The binder covers a largely helical surface on its target, a DUF4939 domain-containing protein from Pleosporales. The helices display leucines and aromatic rings among polar side chains, and the neighbouring loops add charged ones.

The target sequence is: MSDTPMNTPNETSSSRTKVARPDLFHGDRHKLEDWILQFDLFFRFEDEKVDPTNRGLLMASYMRGTAATWIKPYLNKYMDDNDDDDDVKRMFEDHPTFKDKLRQQL

Our binder is a nanobody, and it starts as: QVKLEESGGGLVQAGGSLRLSCAASGSDITSMMFGWFRQAPGKEREFVADIVEIAPVTYYADSVKGRFTIYRDNYKNTVYLQMNSLKPEDTAVYYCNAYDLRTGEEYWGQGTQVTVSS

This is the structural model for those sequences.
């Protein structure tokens, strides 16, 4: 076959994981949009890897410093099985909402 | 207080396999992101693999893709790095890293030496 797929044969499985590890985000507003873009590109190219409702949690996992301090109370509330806050649930499970919250608060 | 204890390092011939273990104690690891990093003499510490259980997703450095596998055993509170088809360039001290999403705290293990001879 003359047509080599964009996924090379030696990386068929690894092409689904070829997107580089996202940068850690420490809360620098100047870097926010580039950092969001890293994840949006990952979600576009690796669409089947992450359930859309888990995109916020994935991004939160790469937050550090002041970004981590800001999101921690929301994370704790979301991860508490006995706390059913619909706004917090939507924040993490609706990706456009998560990104809007980042832009407003950081 | 989370403590990370690495084990499984050693001397192995090129083409061989090792499994590194990182046992975590002192907290529930389900809200933690785990990773393996390595540092060869005279070089900066570099990323090898991580696992974000709550997403869930794994990432690998290009140099180890297809040869290394990261996985968790939540019953044992342990994260593993299975290393196959080892090369001399994999020689390094391997460090386990954990980040607790609930507390914002980061932990490092003491490191375990992996030496791959030709």
């Amino acid at each position: 076959m003359s047509d080599t797929p964009m996924n090379t044969p030696n990386e068929t499985s690894s092409s689904r994981t070829k997107v580089a590890r996202p940068d850690l985000f420490h809360g620098d507003r100047h870097k926010l949009e580039d950092w969001i873009l890293q994840f949006d590109l990952f979600f576009r190219f690796e669409d089947e890897k992450v359930d859309p409702t888990n995109r916020g949690l994935l991004m939160a996992s790469y937050m550090r410093g002041t970004a981590a301090t800001w999101i921690k109370p929301y994370l704790n509330k979301y991860m508490d099985d006995n706390d059913d806050d619909d706004d917090v649930k939507r924040m993490f499970e609706d990706h456009p909402t998560f990104k809007d919250k980042l832009r407003q608060q950081l | 207080q989370v403590k990370l204890e690495e084990s499984g390092g050693g001397l192995v011939q090129a083409g061989g396999s090792l499994r590194l273990s990182c046992a975590a104690s002192g907290s529930d690891i389900t809200s933690m992101m785990f990773g393996w990093f390595r540092q060869a003499p005279g070089k900066e510490r570099e990323f090898v693999a991580d696992i974000v259980e709550i997403a869930p997703v794994t990432y690998y450095a290009d140099s180890v893709k297809g040869r290394f596998t990261i996985y968790r055993d939540n019953y044992k509170n342990t994260v593993y790095l299975q290393m196959n088809s080892l090369k001399p360039e994999d020689t390094a001290v391997y460090y386990c890293n954990a980040y607790d999403l609930r507390t914002g705290e980061e932990y490092w293990g003491q490191g375990t030496q992996v030496t791959v001879s030709s």

Residues are numbered sequentially along each chain, without an antibody numbering scheme. At the outset, the binder's CDR1 loop rests on target S61 and Y62, its CDR2 spans target R21 and the helix around L58, and its CDR3 reaches target R64, N76 and M79.

Every structure and effect we discuss is a computational prediction, judged at the binding interface and not measured. Each variant is built on the current lead, the best design so far, and compared with it.

## Variant 1: positions 31 and 102

We begin with S to R at position 31 in CDR1 and R to N at position 102 in CDR3. The modelled interface deteriorates sharply. Position 31 only grazes target M79 with either side chain. Binder R102, however, lies against target N76 and M79 and hydrogen bonds with both, whereas asparagine keeps only the M79 packing, and the binder shifts. Losing the long arginine is the likelier cause. We keep the starting design.

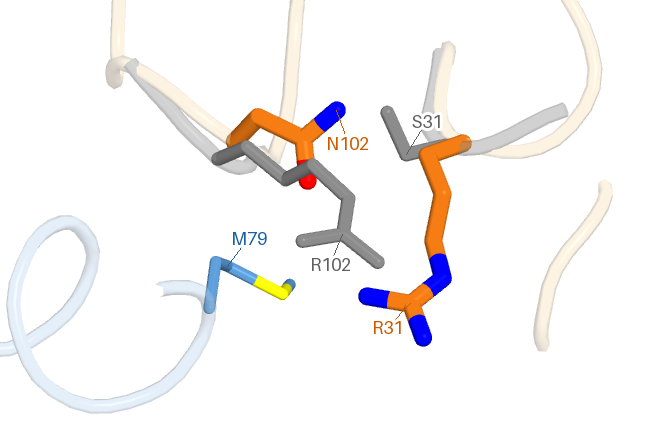
R to N at 102 and S to R at 31 near target M79, with the old binder laid onto the new pose; old side chains are gray, new ones orange and target residues blue. Here and below, any dashes link polar atoms that lie close in one sampled model; the discussion ignores those that don't recur across predictions.

## Variant 2: positions 33 and 103

Next come M to E at position 33 in CDR1 and T to V at position 103 in CDR3. The pair is predicted to diminish binding greatly. The methionine rests on target S61 and Y62, while glutamate merely brushes target R21, S61 and R64. Position 103 stays at the fringe of target K72. Probably a charge has entered the interface without finding a salt bridge to repay the cost of shedding water.

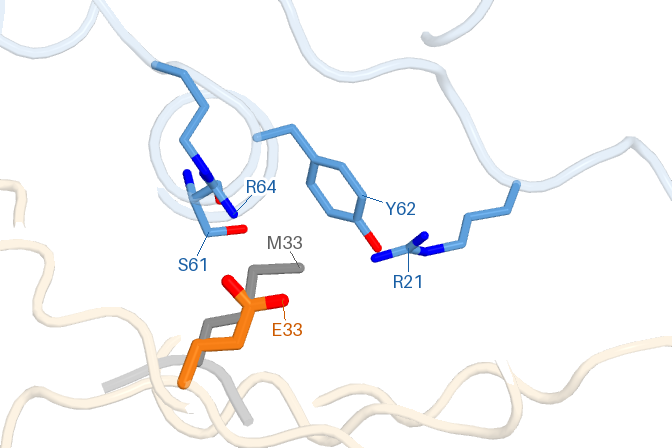
M to E at 33, with target R21, S61, Y62 and R64.

## Variant 3: positions 55 and 57

In CDR2, we take A to I at position 55 and V to Y at position 57. The modelled interface improves. Isoleucine gives up a backbone hydrogen bond to target N54 but nestles against N54, L57 and L58. Tyrosine keeps valine's contact with target L58, extends to F42 and V50, and hydrogen bonds to Y62. The larger side chains seem to cover this mostly hydrophobic patch more fully, although binder V52 and Y59 lose some packing. This becomes the current lead.

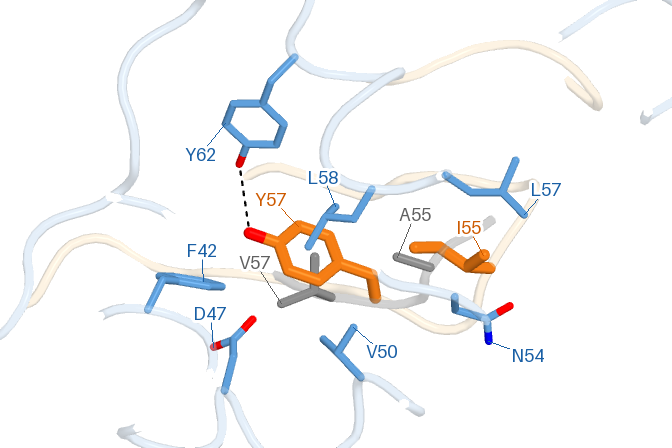
V to Y at 57 and A to I at 55, with target residues including F42, N54, L58 and Y62.

## Variant 4: positions 57, 59 and 99

Now consider Y to V at position 57 and Y to I at position 59 in CDR2, with Y to A at position 99 in CDR3. Together they are predicted to diminish binding. Position 57 loses target F42 and the hydrogen bond to Y62, position 59 lets go of target R21, and position 99 scarcely reaches target R64. The binder moves and its R102 loses hydrogen bonds. A new salt bridge from binder E106 to target R64 apparently cannot compensate.

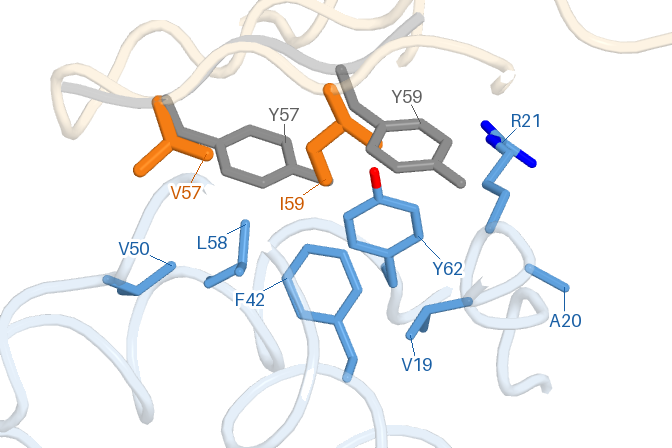
Y to I at 59 and Y to V at 57, with target residues including R21, F42, L58 and Y62.

## Variant 5: positions 52 and 99

With V to L at position 52 in CDR2 and Y to F at position 99 in CDR3, the variant is predicted to boost binding. Leucine keeps target S61 and also reaches L58. Phenylalanine lies against target R64 as tyrosine does, suggesting that the hydroxyl is dispensable. The added hydrophobic contact may explain the gain, even as binder Y57 leaves target V50. Both substitutions carry forward.

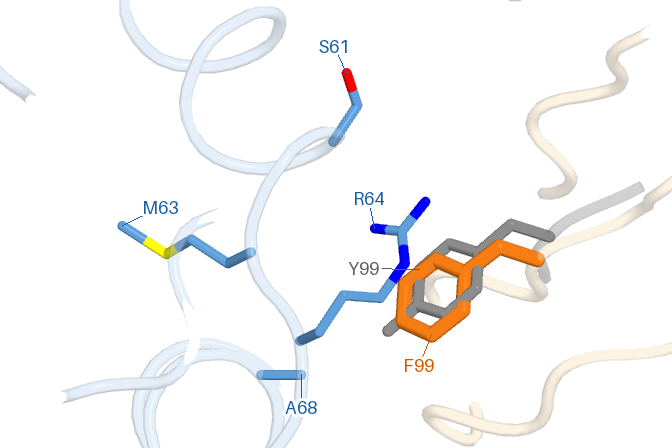
Y to F at 99, with target S61, M63, R64 and A68.

## Variant 6: positions 50 and 59

Here CDR2 receives D to A at position 50 and Y to S at position 59. The modelled interface deteriorates severely. The aspartate forms a salt bridge with target R21 and a hydrogen bond to Y62, and alanine can make neither. Serine gives up tyrosine's packing against target R21, F42 and E46, and the binder changes position. Both substitutions loosen the hold on target R21, which plausibly explains the large loss.

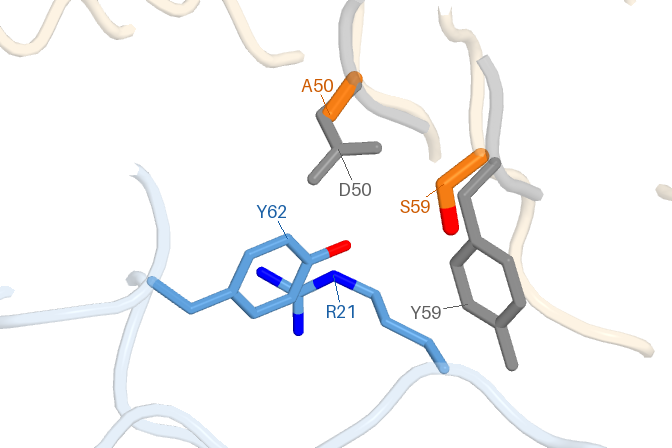
Y to S at 59 and D to A at 50 near target R21 and Y62, with the old binder laid onto the new pose.

## Variant 7: positions 33, 53 and 104

Each CDR now takes a substitution: M to L at position 33, E to D at position 53 and G to A at position 104. The modelled interface improves. Leucine preserves the contacts with target S61 and Y62, and position 53 has no lasting contact in either form. Alanine settles against target A68, while binder L101 gains target L75 and binder T103 loses a backbone hydrogen bond to target K72. The new CDR3 packing may be responsible, but we cannot separate the effects. All three join the current lead.

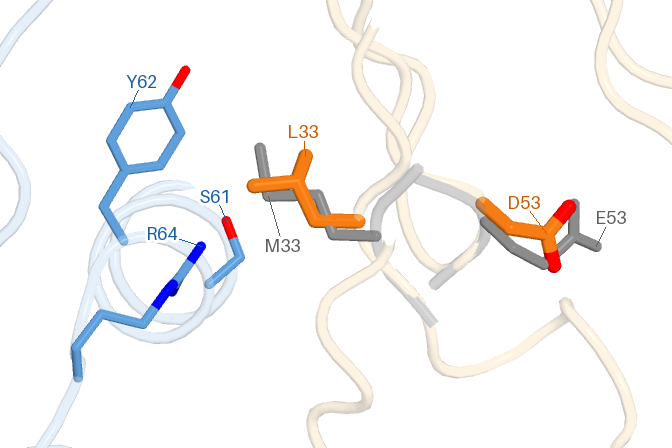
M to L at 33 and E to D at 53, with target S61, Y62 and R64.

## Variant 8: positions 54 and 103

We try I to L at position 54 in CDR2 and T to S at position 103 in CDR3. Predicted binding is essentially unchanged. Leucine keeps target M79 but loses L57, and serine, like threonine, only skims target K72. These positions appear to tolerate conservative changes. The current lead stays.

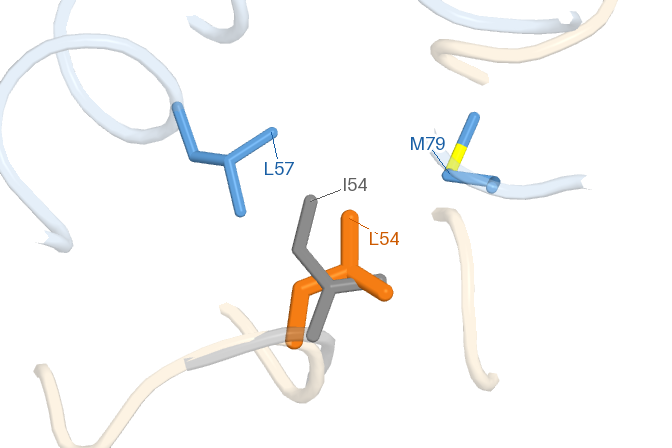
I to L at 54, with target L57 and M79.

## Variant 9: positions 50 and 102

This variant pairs D to S at position 50 in CDR2 with R to Q at position 102 in CDR3. It is predicted to diminish binding drastically. The binder cannot be placed reliably, so we have no new contacts to read. In the current lead, the aspartate holds target R21 and Y62, and the arginine holds target N76 and M79. Disturbing both anchors at once may be too much.

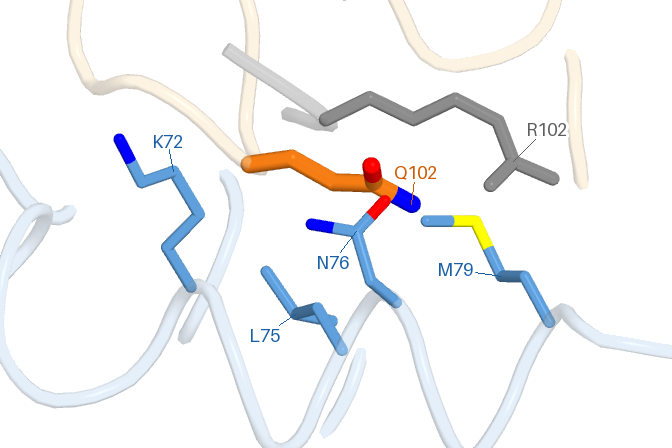
R to Q at 102 near target K72, L75, N76 and M79, with the variant laid onto the earlier design's pose.

## Variant 10: positions 33 and 50

Next are L to S at position 33 in CDR1 and D to E at position 50 in CDR2. The modelled interface holds about level. Serine loses leucine's contacts with target S61 and Y62. Glutamate preserves the salt bridge to target R21 and the hydrogen bond to Y62, and also presses against that ring, while binder Y57 trades target F42 and Y62 for V50. Either acid seems able to serve at position 50. The current lead is retained.

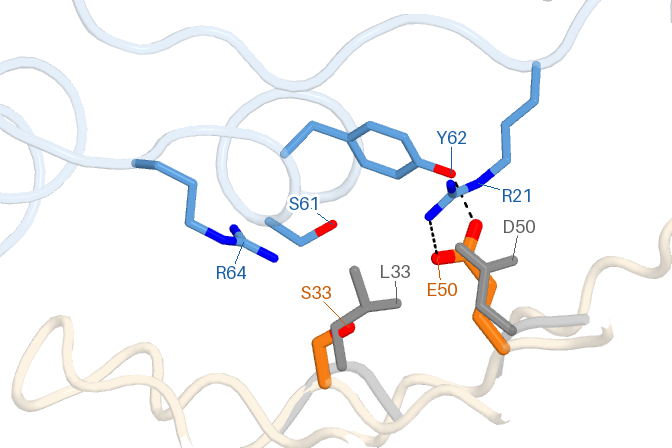
D to E at 50 and L to S at 33, with target R21, S61, Y62 and R64.

## Variant 11: positions 55 and 102

With I to V at position 55 in CDR2 and R to P at position 102 in CDR3, the modelled interface deteriorates. Valine touches target V50 and N54 and regains the backbone hydrogen bond to N54, but leaves L57 and L58. Proline keeps target M79 and, having no hydrogen bond donor, is poorly suited to target N76, which it loses. Either loss could outweigh the packing gained elsewhere.

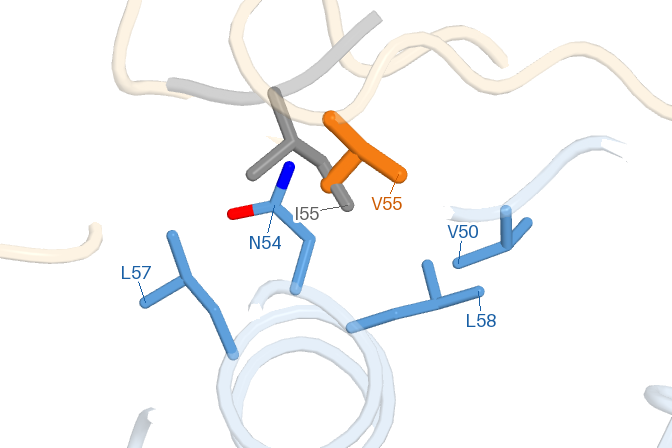
I to V at 55, with target V50, N54, L57 and L58.

## Variant 12: positions 33 and 59

Now take L to F at position 33 in CDR1 and Y to L at position 59 in CDR2. Predicted binding stays about the same. Phenylalanine covers target S61 and Y62 as before. Leucine at 59 loses a hydrogen bond to the backbone of target V19 but still meets R21, F42 and E46, so bulk may matter more here than the hydroxyl. Neither substitution is kept.

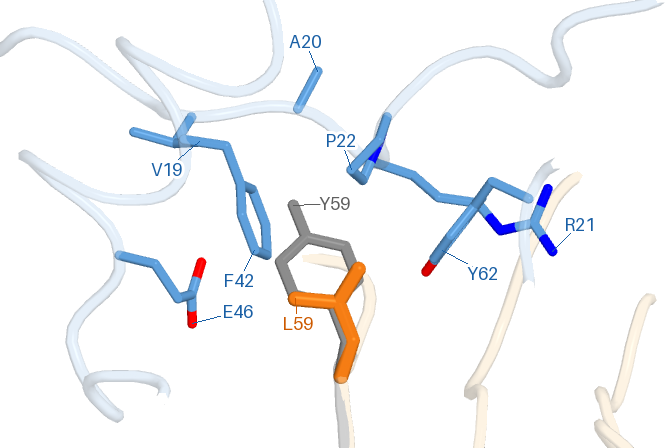
Y to L at 59, with target residues including V19, R21, F42 and E46.

## Variant 13: positions 101, 102 and 104

Within CDR3, we have L to M at position 101, R to Y at position 102 and A to S at position 104. The combination is predicted to diminish binding. Methionine adds target A60 to the existing S61 and L75 contacts. But tyrosine retains only target M79, and serine hardly meets target A68. The lost hydrogen bonds to target N76 and the looser fit at A68 may both contribute.

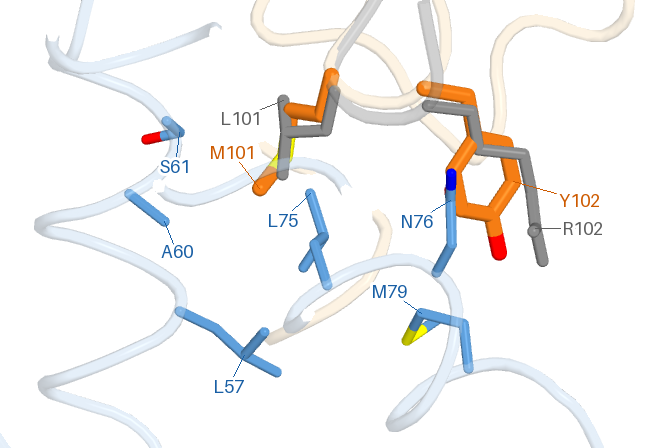
L to M at 101 and R to Y at 102, with target residues including A60, L75, N76 and M79.

## Variant 14: positions 52 and 55

Back in CDR2, the substitutions are L to N at position 52 and I to F at position 55. The modelled interface deteriorates markedly. Polar asparagine all but loses target L58 and S61, while phenylalanine exchanges target L57 for V50. The binder shifts, and its framework K65 loses a salt bridge to target E46. We might infer that this patch prefers aliphatic partners, though either substitution could be at fault.

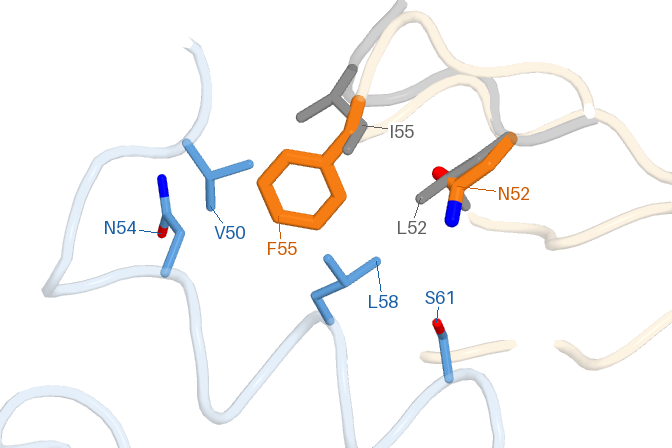
I to F at 55 and L to N at 52 near target V50, N54, L58 and S61, with the old binder laid onto the new pose.

## Variant 15: positions 101 and 102

In CDR3, L to W at position 101 comes with R to N at position 102. This is predicted to diminish binding steeply. Tryptophan meets the same target residues as leucine, S61 and L75. Asparagine makes a backbone hydrogen bond to target K72 but abandons N76 and M79, and binder A104 comes off target A68. The missing arginine is again a suspect, as is the bulk of tryptophan.

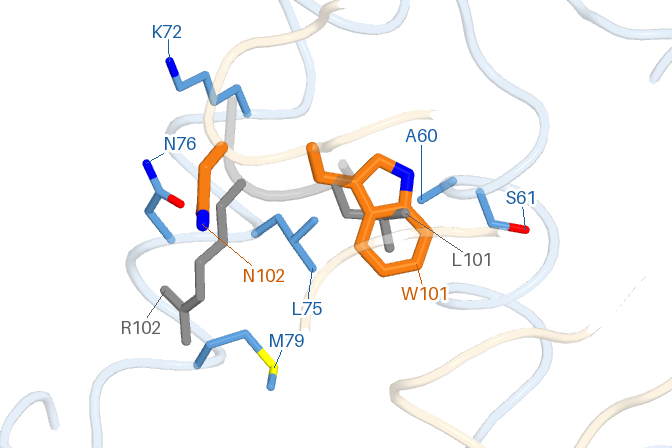
L to W at 101 and R to N at 102, with target residues including S61, K72, L75 and N76.

## Variant 16: positions 50 and 101

Here we combine D to W at position 50 in CDR2 with L to V at position 101 in CDR3. The modelled interface deteriorates greatly, and no dependable binding arrangement emerges. Reasoning from the old contacts alone, tryptophan cannot replace the salt bridge to target R21, and valine may be too short to span target S61 and L75.

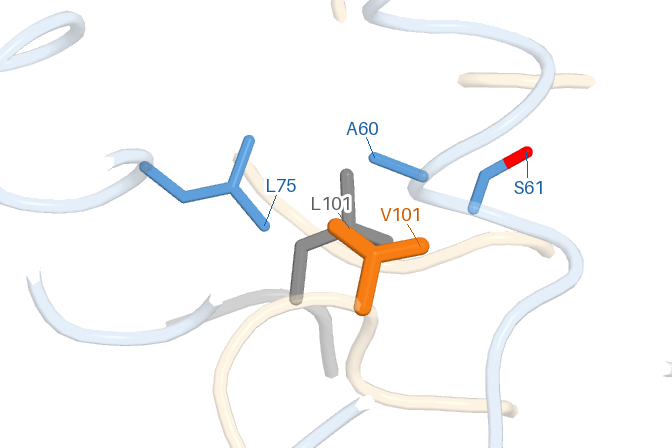
L to V at 101 near target A60, S61 and L75, with the variant laid onto the earlier design's pose.

## Variant 17: positions 57 and 104

We turn to Y to N at position 57 in CDR2 and A to V at position 104 in CDR3. The pair is predicted to diminish binding by a wide margin. Asparagine keeps target L58 but loses F42 and the hydrogen bond to Y62. Valine keeps target A68 and adds K72. The lost ring looks the more likely cause, although the valine is not tested alone.

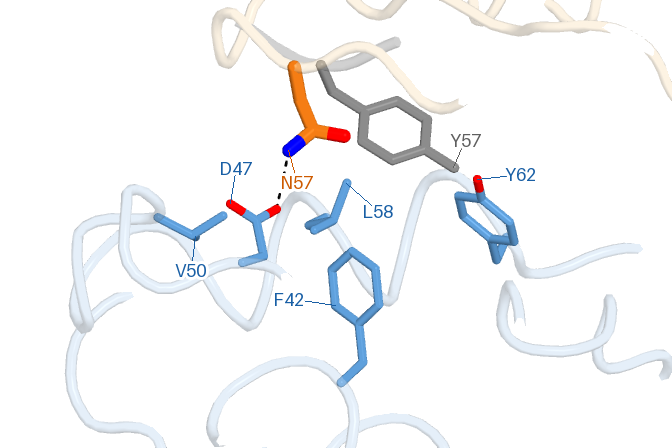
Y to N at 57, with target F42, D47, V50, L58 and Y62.

## What this target wants

The best design overall is variant 7, which includes the substitutions of variants 3 and 5. It is predicted to boost binding greatly over the start, and its interface is modelled with confidence.

Its sequence is: QVKLEESGGGLVQAGGSLRLSCAASGSDITSMLFGWFRQAPGKEREFVADILDIIPYTYYADSVKGRFTIYRDNYKNTVYLQMNSLKPEDTAVYYCNAFDLRTAEEYWGQGTQVTVSS

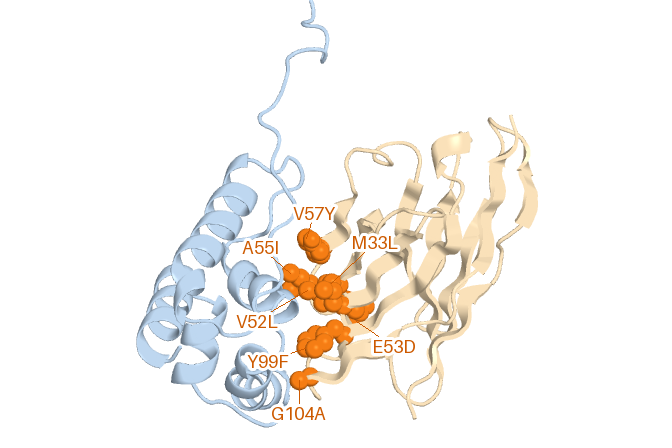
The whole final complex, with the target pale blue, the binder pale orange and side chains that differ from the start as orange spheres.

Because substitutions always arrive together, the lessons for single positions are inferences. The predictions favor an acid at binder position 50, facing target R21 and Y62, and arginine at binder position 102, against target N76 and M79. Every variant that gives up either ranks lower.

Between these anchors, they favor hydrophobic coverage: binder L52 and I55 around target L58, binder Y57 reaching target F42 and Y62, and a sizeable side chain such as tyrosine or leucine at binder position 59. In CDR3, they favor F99 against target R64, L101 against target S61 and L75, and a small A104 against target A68. Binder positions 33, 54 and 103 look more forgiving.

The changes to avoid, according to these models, are removing either anchor, placing an acid at binder position 33, and putting small polar side chains at binder positions 52, 57 or 59.